Side-chain recognition between a helical minibinder and a 14-3-3 protein

The starting design is an 87-residue minibinder that rests two helices against a 14-3-3 domain-containing protein from malvid plants. The complexes described here are models, and every binding outcome is a prediction drawn from them, not a measurement.

Target: MDIANAELAPTHPIRLGLALNFSVFYYEILNSPDRACSLAKQAFDDAIAELDTLGEESYKDSTLIMQLLRDNLTLWTSDMQDDAADEEIKEESAPKPAEEQQ

Starting design: SDPEERQVDRLQELFEELLEEQYDEPLEELREELREVIGDEEEVEREARRLLRRYRRLTRRNDRHMYEYFRRLRRRARRRRRARRRQ

Co-folded model of the target and the binder:
Amino acid sequence: MDIANAELAPTHPIRLGLALNFSVFYYEILNSPDRACSLAKQAFDDAIAELDTLGEESYKDSTLIMQLLRDNLTLWTSDMQDDAADEEIKEESAPKPAEEQQ
Amino acid sequence: SDPEERQVDRLQELFEELLEEQYDEPLEELREELREVIGDEEEVEREARRLLRRYRRLTRRNDRHMYEYFRRLRRRARRRRRARRRQ
Repeated sequence: MDIANAELAPTHPIRLGLALNFSVFYYEILNSPDRACSLAKQAFDDAIAELDTLGEESYKDSTLIMQLLRDNLTLWTSDMQDDAADEEIKEESAPKPAEEQQ
Repeated sequence: SDPEERQVDRLQELFEELLEEQYDEPLEELREELREVIGDEEEVEREARRLLRRYRRLTRRNDRHMYEYFRRLRRRARRRRRARRRQ
């Protein structure tokens, strides 16, 4: 990632895509949600701060990946809140509702 | 050849170099993490490569979209070259 950050604008699809993939590695493989969210948020915020670097030819690809980063952050932040709530409830017998995941 | 097309080629070459790092760095990090809980080096290697295969599956769609992105950039460059010849 250091090479991509040094050579590519924060809005570039390659830089955003690598940030997305590394954030998935931390979240899904290393089970490190804090590092995953920090990396995804930093990539998204850096791109937002430099939106004037969006190229006309890459605009749709860049904004798609930015949306994917935001979608993951929303999902992952919700999962971290649910895990915290479950830890507070673990010491109580709570029946699980029969619901499908949304 | 066309300068815009050469720029796309250089960009794709950069992407492919970064792609190797995208998998090599995680593989080494997996080995390091697994050695802290698995004593057998052969099992560390097997588990690290299993997790790397899962990581490759999770990123495959995005990597494929990047190659389609380069293909679109090349088509655009070729169209612009033809348009410049008419001016």

The binder's first helix runs across a hydrophobic stretch of the target that includes Ile14, Leu18, Phe22 and Phe25. Its second helix hydrogen-bonds to target Asn21 and presents arginines to target Glu28, Glu57 and Asp61. Edits are always in the binder, and each mutant is compared with the working design, the best so far.

1. Arg54→Phe + Arg72→Ala + Arg80→Tyr replaces second-helix arginines that form salt bridges with target Glu28, Asp61 and Glu57, respectively. This variant is predicted to bind the target far worse. The model finds no reliable placement for it. Lost charge pairing is a plausible cause, though no single edit can be blamed.

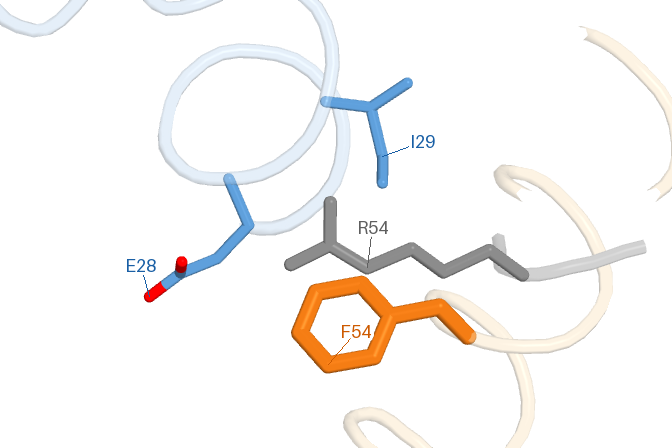
Arg54→Phe near target Glu28 and Ile29, with the old side chain gray, the new one orange and target residues blue. Throughout, dashed lines are the polar contacts of just the one model drawn; the text goes by what most predictions agree on, which may be fewer bonds.

2. Gln22→Phe + Tyr55→His + Asn62→Phe alters residues on both helices that hydrogen-bond to target Asn21. In this model, the edits appear to leave the binder much worse at binding. His55 keeps the backbone bond, but the phenylalanines offer only packing, and binder Asp63 also releases Asn21. Burying that amide without its partners is likely costly.

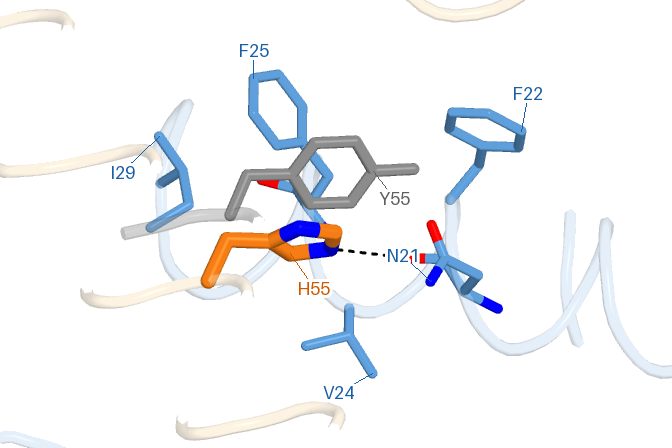
Tyr55→His among target Asn21, Phe22, Val24, Phe25 and Ile29.

3. In Glu29→Ile + Tyr55→Phe + His65→Glu, the old glutamate pairs with target Arg35, the tyrosine touches target Asn21, Phe25 and Ile29, and the histidine has no stable partner. Carrying these edits, the binder is predicted to bind better, and it becomes the working design. The new isoleucine meets target Phe25 and Leu30, Phe55 keeps its packing without the hydrogen bond, and Glu65 reaches target Leu68. Added nonpolar contact may outweigh the lost polar bonds, including binder Arg54's salt bridge.

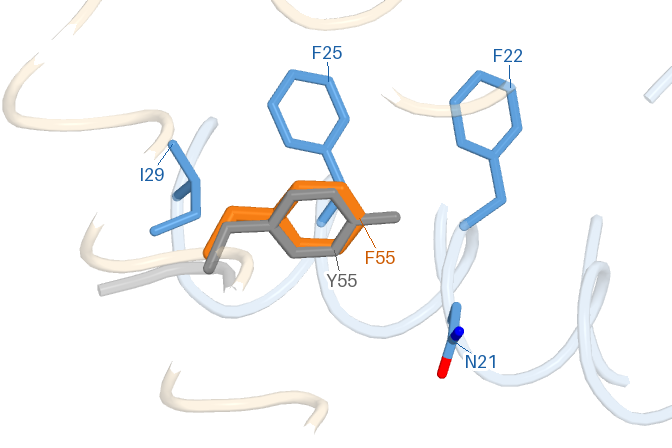
Tyr55→Phe beside target Asn21, Phe22, Phe25 and Ile29.

4. Arg54→Phe + Arg72→Phe removes a hydrogen bond to the backbone of target Glu28, packing on target Ile29 and the salt bridge to target Asp61. The variant is expected to bind far worse. Again no dependable arrangement emerges, suggesting that at least one of these arginines helps position the second helix.

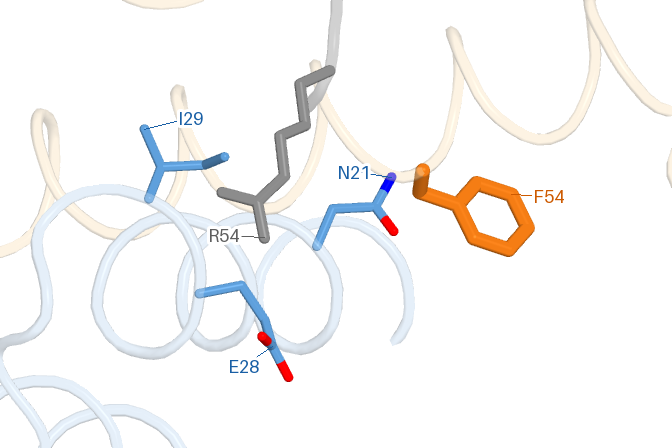
Arg54→Phe, overlaid on the working design's pose, near target Asn21, Glu28 and Ile29.

5. In Leu18→Ser + Glu21→Asp + Met66→Pro, the leucine contacts target Ile3 and Leu18, the glutamate grazes target Ile3, and the methionine covers target Pro13 and Ile14. The modeled binder appears worse at binding. Of those partners, Ser18 keeps only Leu18 and Pro66 only Ile14. Reduced packing may contribute, as may proline, which cannot donate a helical backbone hydrogen bond.

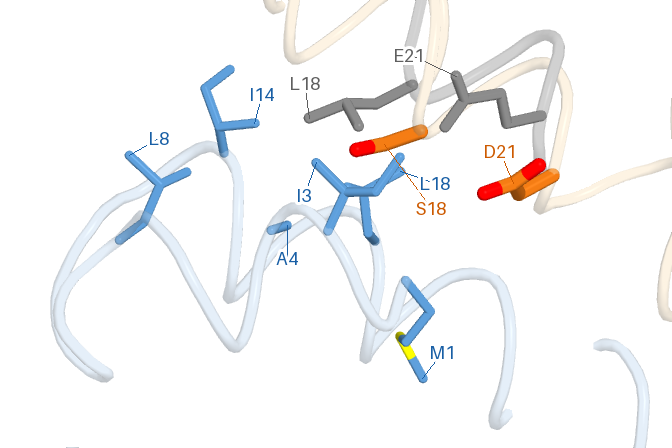
Leu18→Ser + Glu21→Asp near target Ile3, Ala4, Leu8, Ile14 and Leu18.

6. Pro26→Val + Met66→Val changes a first-helix proline lying on target Phe22 and Phe25, and the methionine over target Pro13 and Ile14. With these edits, the binder is expected to bind better, and both pass into the working design. Val26 holds the same aromatic rings, Val66 keeps Ile14, and binder Leu19 now reaches target Leu18. Replacing proline may let the first helix settle more closely, although the edits' contributions cannot be separated.

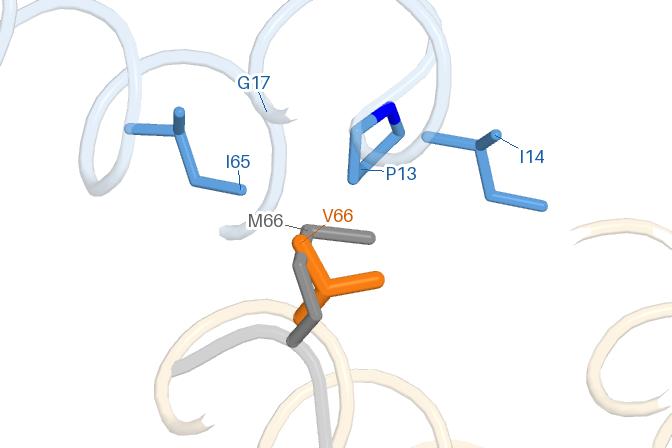
Met66→Val near target Pro13, Ile14, Gly17 and Ile65.

7. Leu18→Gln + Gln22→Leu + Leu51→Phe affects, in turn, packing on target Asn5 and Leu18, hydrogen bonds to target Leu18 and Asn21, and contact with target Ile29. The variant is predicted to bind about equally, so the working design stands. Gln18 bonds to the backbone of target Ala4, Leu22 lies against target Met1 and Phe22, and Phe51 keeps its partner. Gains and losses seem to cancel.

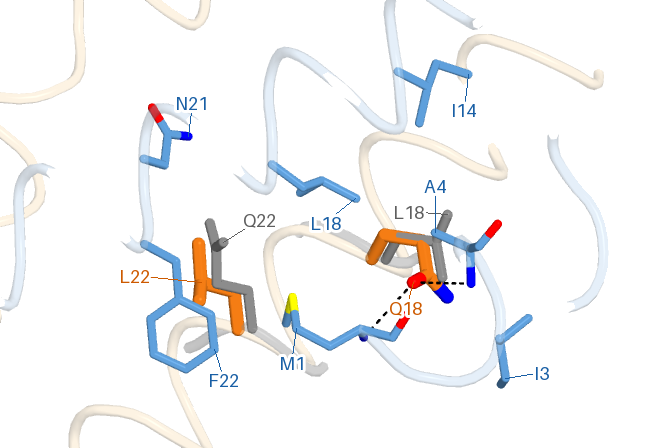
Leu18→Gln + Gln22→Leu near target Ile3, Ala4, Leu18, Asn21 and Phe22.

8. In Leu19→Glu + Asn62→Lys + Phe70→Met, the original side chains touch target Leu18, Asn21 and Ile14, respectively. In the model, these edits appear to weaken binding greatly. Glu19 only brushes the target, Lys62 stays on target Leu20 but loses the Asn21 hydrogen bond, and Met70 finds no lasting contact. Binder Val66 also leaves Ile14, so both polar recognition and hydrophobic cover probably suffer.

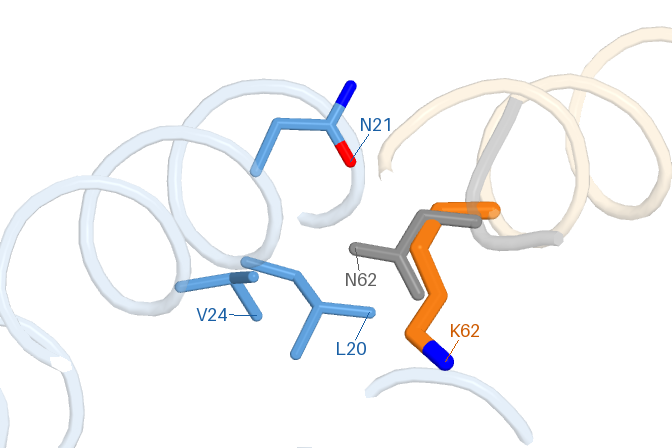
Asn62→Lys beside target Leu20, Asn21 and Val24.

9. Glu25→Tyr + Leu51→Tyr replaces residues resting on target Phe22 and Ile29. So edited, the binder is predicted to bind like the working design, which is retained. Each tyrosine inherits its predecessor's partner, suggesting room for a ring but little reward. Binder Arg54 loses its backbone hydrogen bond without evident net cost.

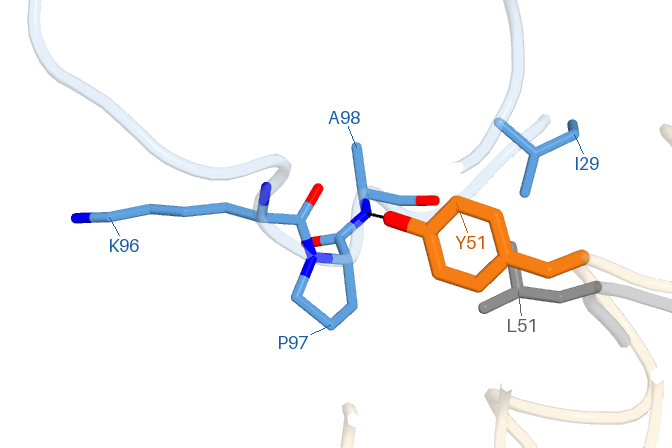
Leu51→Tyr near target Ile29, Lys96, Pro97 and Ala98.

10. Leu51→Tyr + Arg80→Val changes the leucine on target Ile29 and an arginine paired with target Glu57. The variant is expected to bind about as well, and is not carried forward. Tyr51 adds contact with target Pro97, while Val80 has no regular partner. This outer salt bridge seems dispensable, perhaps because binder Arg76 also pairs with Glu57.

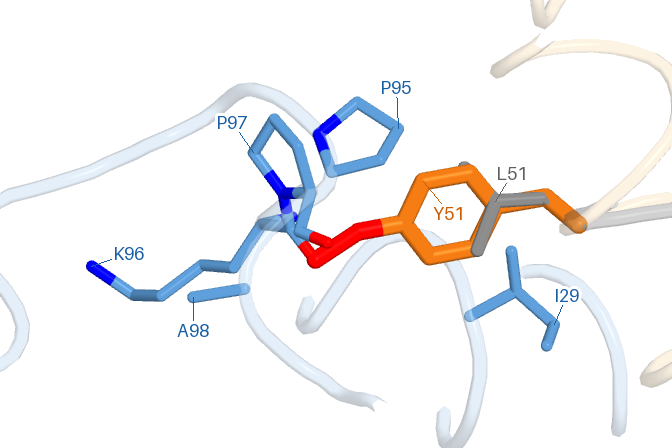
Leu51→Tyr near target Ile29 and Pro97, with the working design overlaid on the mutant's pose.

11. Glu25→Asp + Leu51→Tyr + Phe70→Pro alters contacts with target Phe22, Ile29 and Ile14, respectively. In this model, the binder appears far worse at binding. Asp25 scarcely reaches the target, Tyr51 keeps its partner, and Pro70 loses contact. Since Tyr51 is tolerated elsewhere, the likeliest cause is exchanging the ring on Ile14 for a helix-disrupting residue.

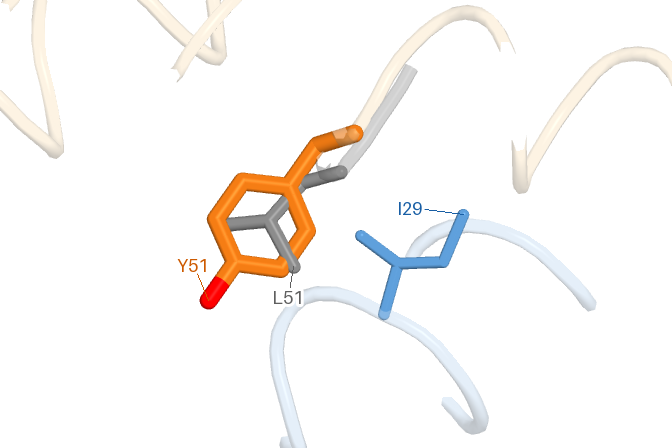
Leu51→Tyr beside target Ile29.

12. Gln22→Tyr + Glu25→Lys replaces first-helix residues touching target Phe22, of which the glutamine also bonds to target Leu18 and Asn21. Carrying the pair, the binder is expected to match the working design, which stays. Tyr22 lies against target Leu18 and Phe22, and Lys25 makes no consistent contact. Ring packing may compensate for the missing hydrogen bonds.

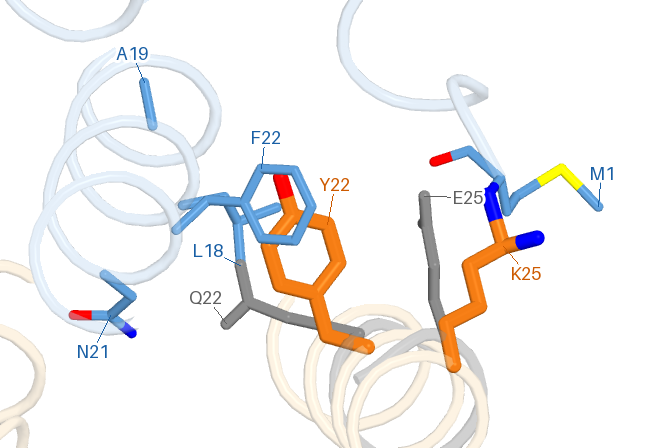
Gln22→Tyr + Glu25→Lys near target Met1, Leu18, Asn21 and Phe22.

13. In Leu51→Val + Phe55→Met, the leucine touches target Ile29 and the phenylalanine target Asn21 and Phe25. The variant is predicted to bind about equally and is set aside. Val51 retains its partner, and Met55 spans target Asn21, Phe25 and Ile29. This patch apparently accepts nonpolar bulk without requiring a ring.

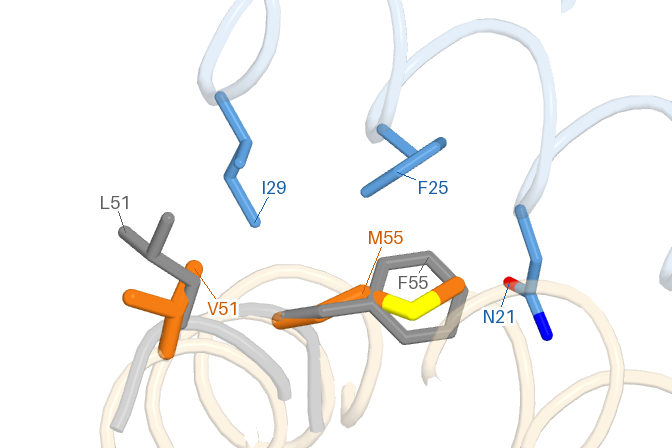
Leu51→Val + Phe55→Met against target Asn21, Phe25 and Ile29.

14. Glu25→Asn + Phe55→Trp + Asp63→Glu changes packing on target Phe22, packing on target Asn21 and Phe25, and a hydrogen bond to Asn21. The modeled binder appears no better or worse, leaving the working design unchanged. Trp55 bonds to the Asn21 backbone and adds target Val24 and Ile29, while Asn25 and Glu63 only skim the surface. The larger ring may offset the bonds to Asn21 lost by binder positions 22 and 63.

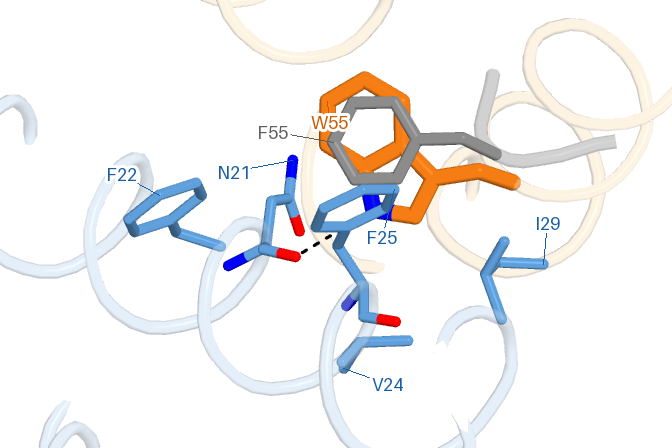
Phe55→Trp among target Asn21, Phe22, Val24, Phe25 and Ile29.

15. Glu25→Asn + Leu30→Gln + Val66→Ile replaces residues on target Phe22, Phe25 and Ile14, respectively. With these edits, predicted binding resembles that of the working design, which remains. Asn25 hardly touches, Gln30 stays on Phe25, and Ile66 shifts to target Pro13, Gly17 and Ile65. Packing seems redistributed rather than improved.

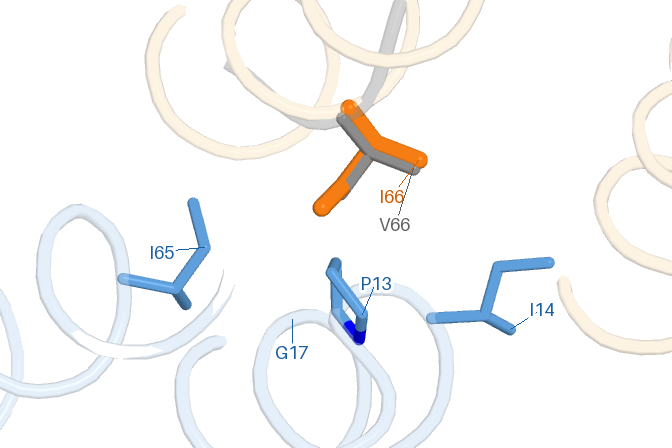
Val66→Ile near target Pro13, Ile14, Gly17 and Ile65.

16. In Leu18→Val + Gln22→Phe + Arg76→Lys, the leucine meets target Asn5 and Leu18, the glutamine bonds to target Leu18 and Asn21, and the arginine pairs with target Glu57 and Asp61. The variant is predicted to bind the target worse. Val18 and Phe22 still contact target Leu18, while Lys76 bonds to the Glu57 backbone but forms no salt bridge. Because tyrosine is tolerated at binder position 22, lost charge pairing or the shorter residue at 18 seems the likelier cause.

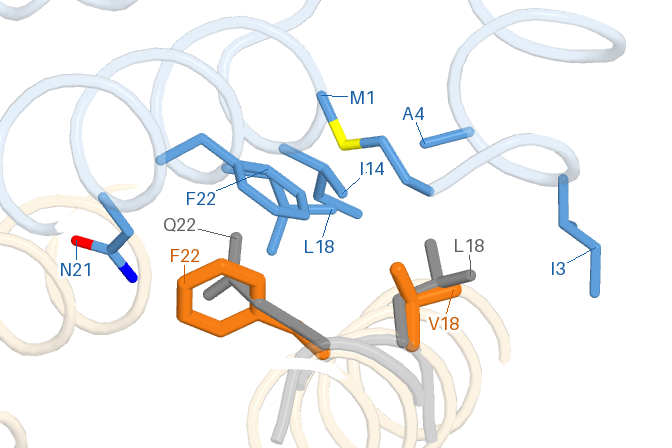
Leu18→Val + Gln22→Phe near target Ile3, Ile14, Leu18, Asn21 and Phe22.

The best design overall is mutant 6, carrying Pro26→Val + Glu29→Ile + Tyr55→Phe + His65→Glu + Met66→Val. Its interface is modeled with confidence, and it is predicted to bind far better than the starting design.

Final design: SDPEERQVDRLQELFEELLEEQYDEVLEILREELREVIGDEEEVEREARRLLRRFRRLTRRNDREVYEYFRRLRRRARRRRRARRRQ

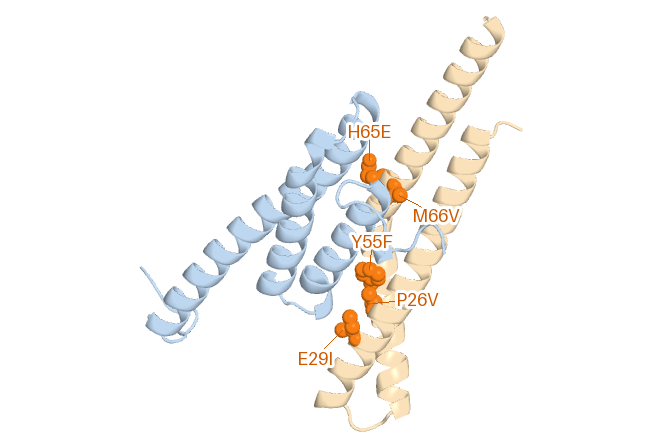
The whole final complex, with the target pale blue, the binder pale orange and side chains that differ from the start as orange spheres.

The predictions favor nonpolar cover on the target's hydrophobic patches. Binder Leu11, Phe15, Val66 and Phe70 surround target Ile14, binder Leu18 and Leu19 meet target Leu18, and binder Val26, Ile29 and Phe55 gather around target Phe25. Binder position 55 accepts phenylalanine, methionine or tryptophan, and positions 22, 25 and 51 tolerate varied side chains.

They also favor keeping binder Asn62 as a hydrogen-bond partner for target Asn21, Arg54 beside target Glu28, and Arg72 and Arg76 facing the acidic patch of target Glu57 and Asp61. Binder Arg80 appears less important. Changes to avoid are prolines at binder positions 66 and 70, small side chains at 18, replacement of Asn62 or Phe70, and joint removal of Arg54 and Arg72, although each of these cautions rests on mutants carrying several edits.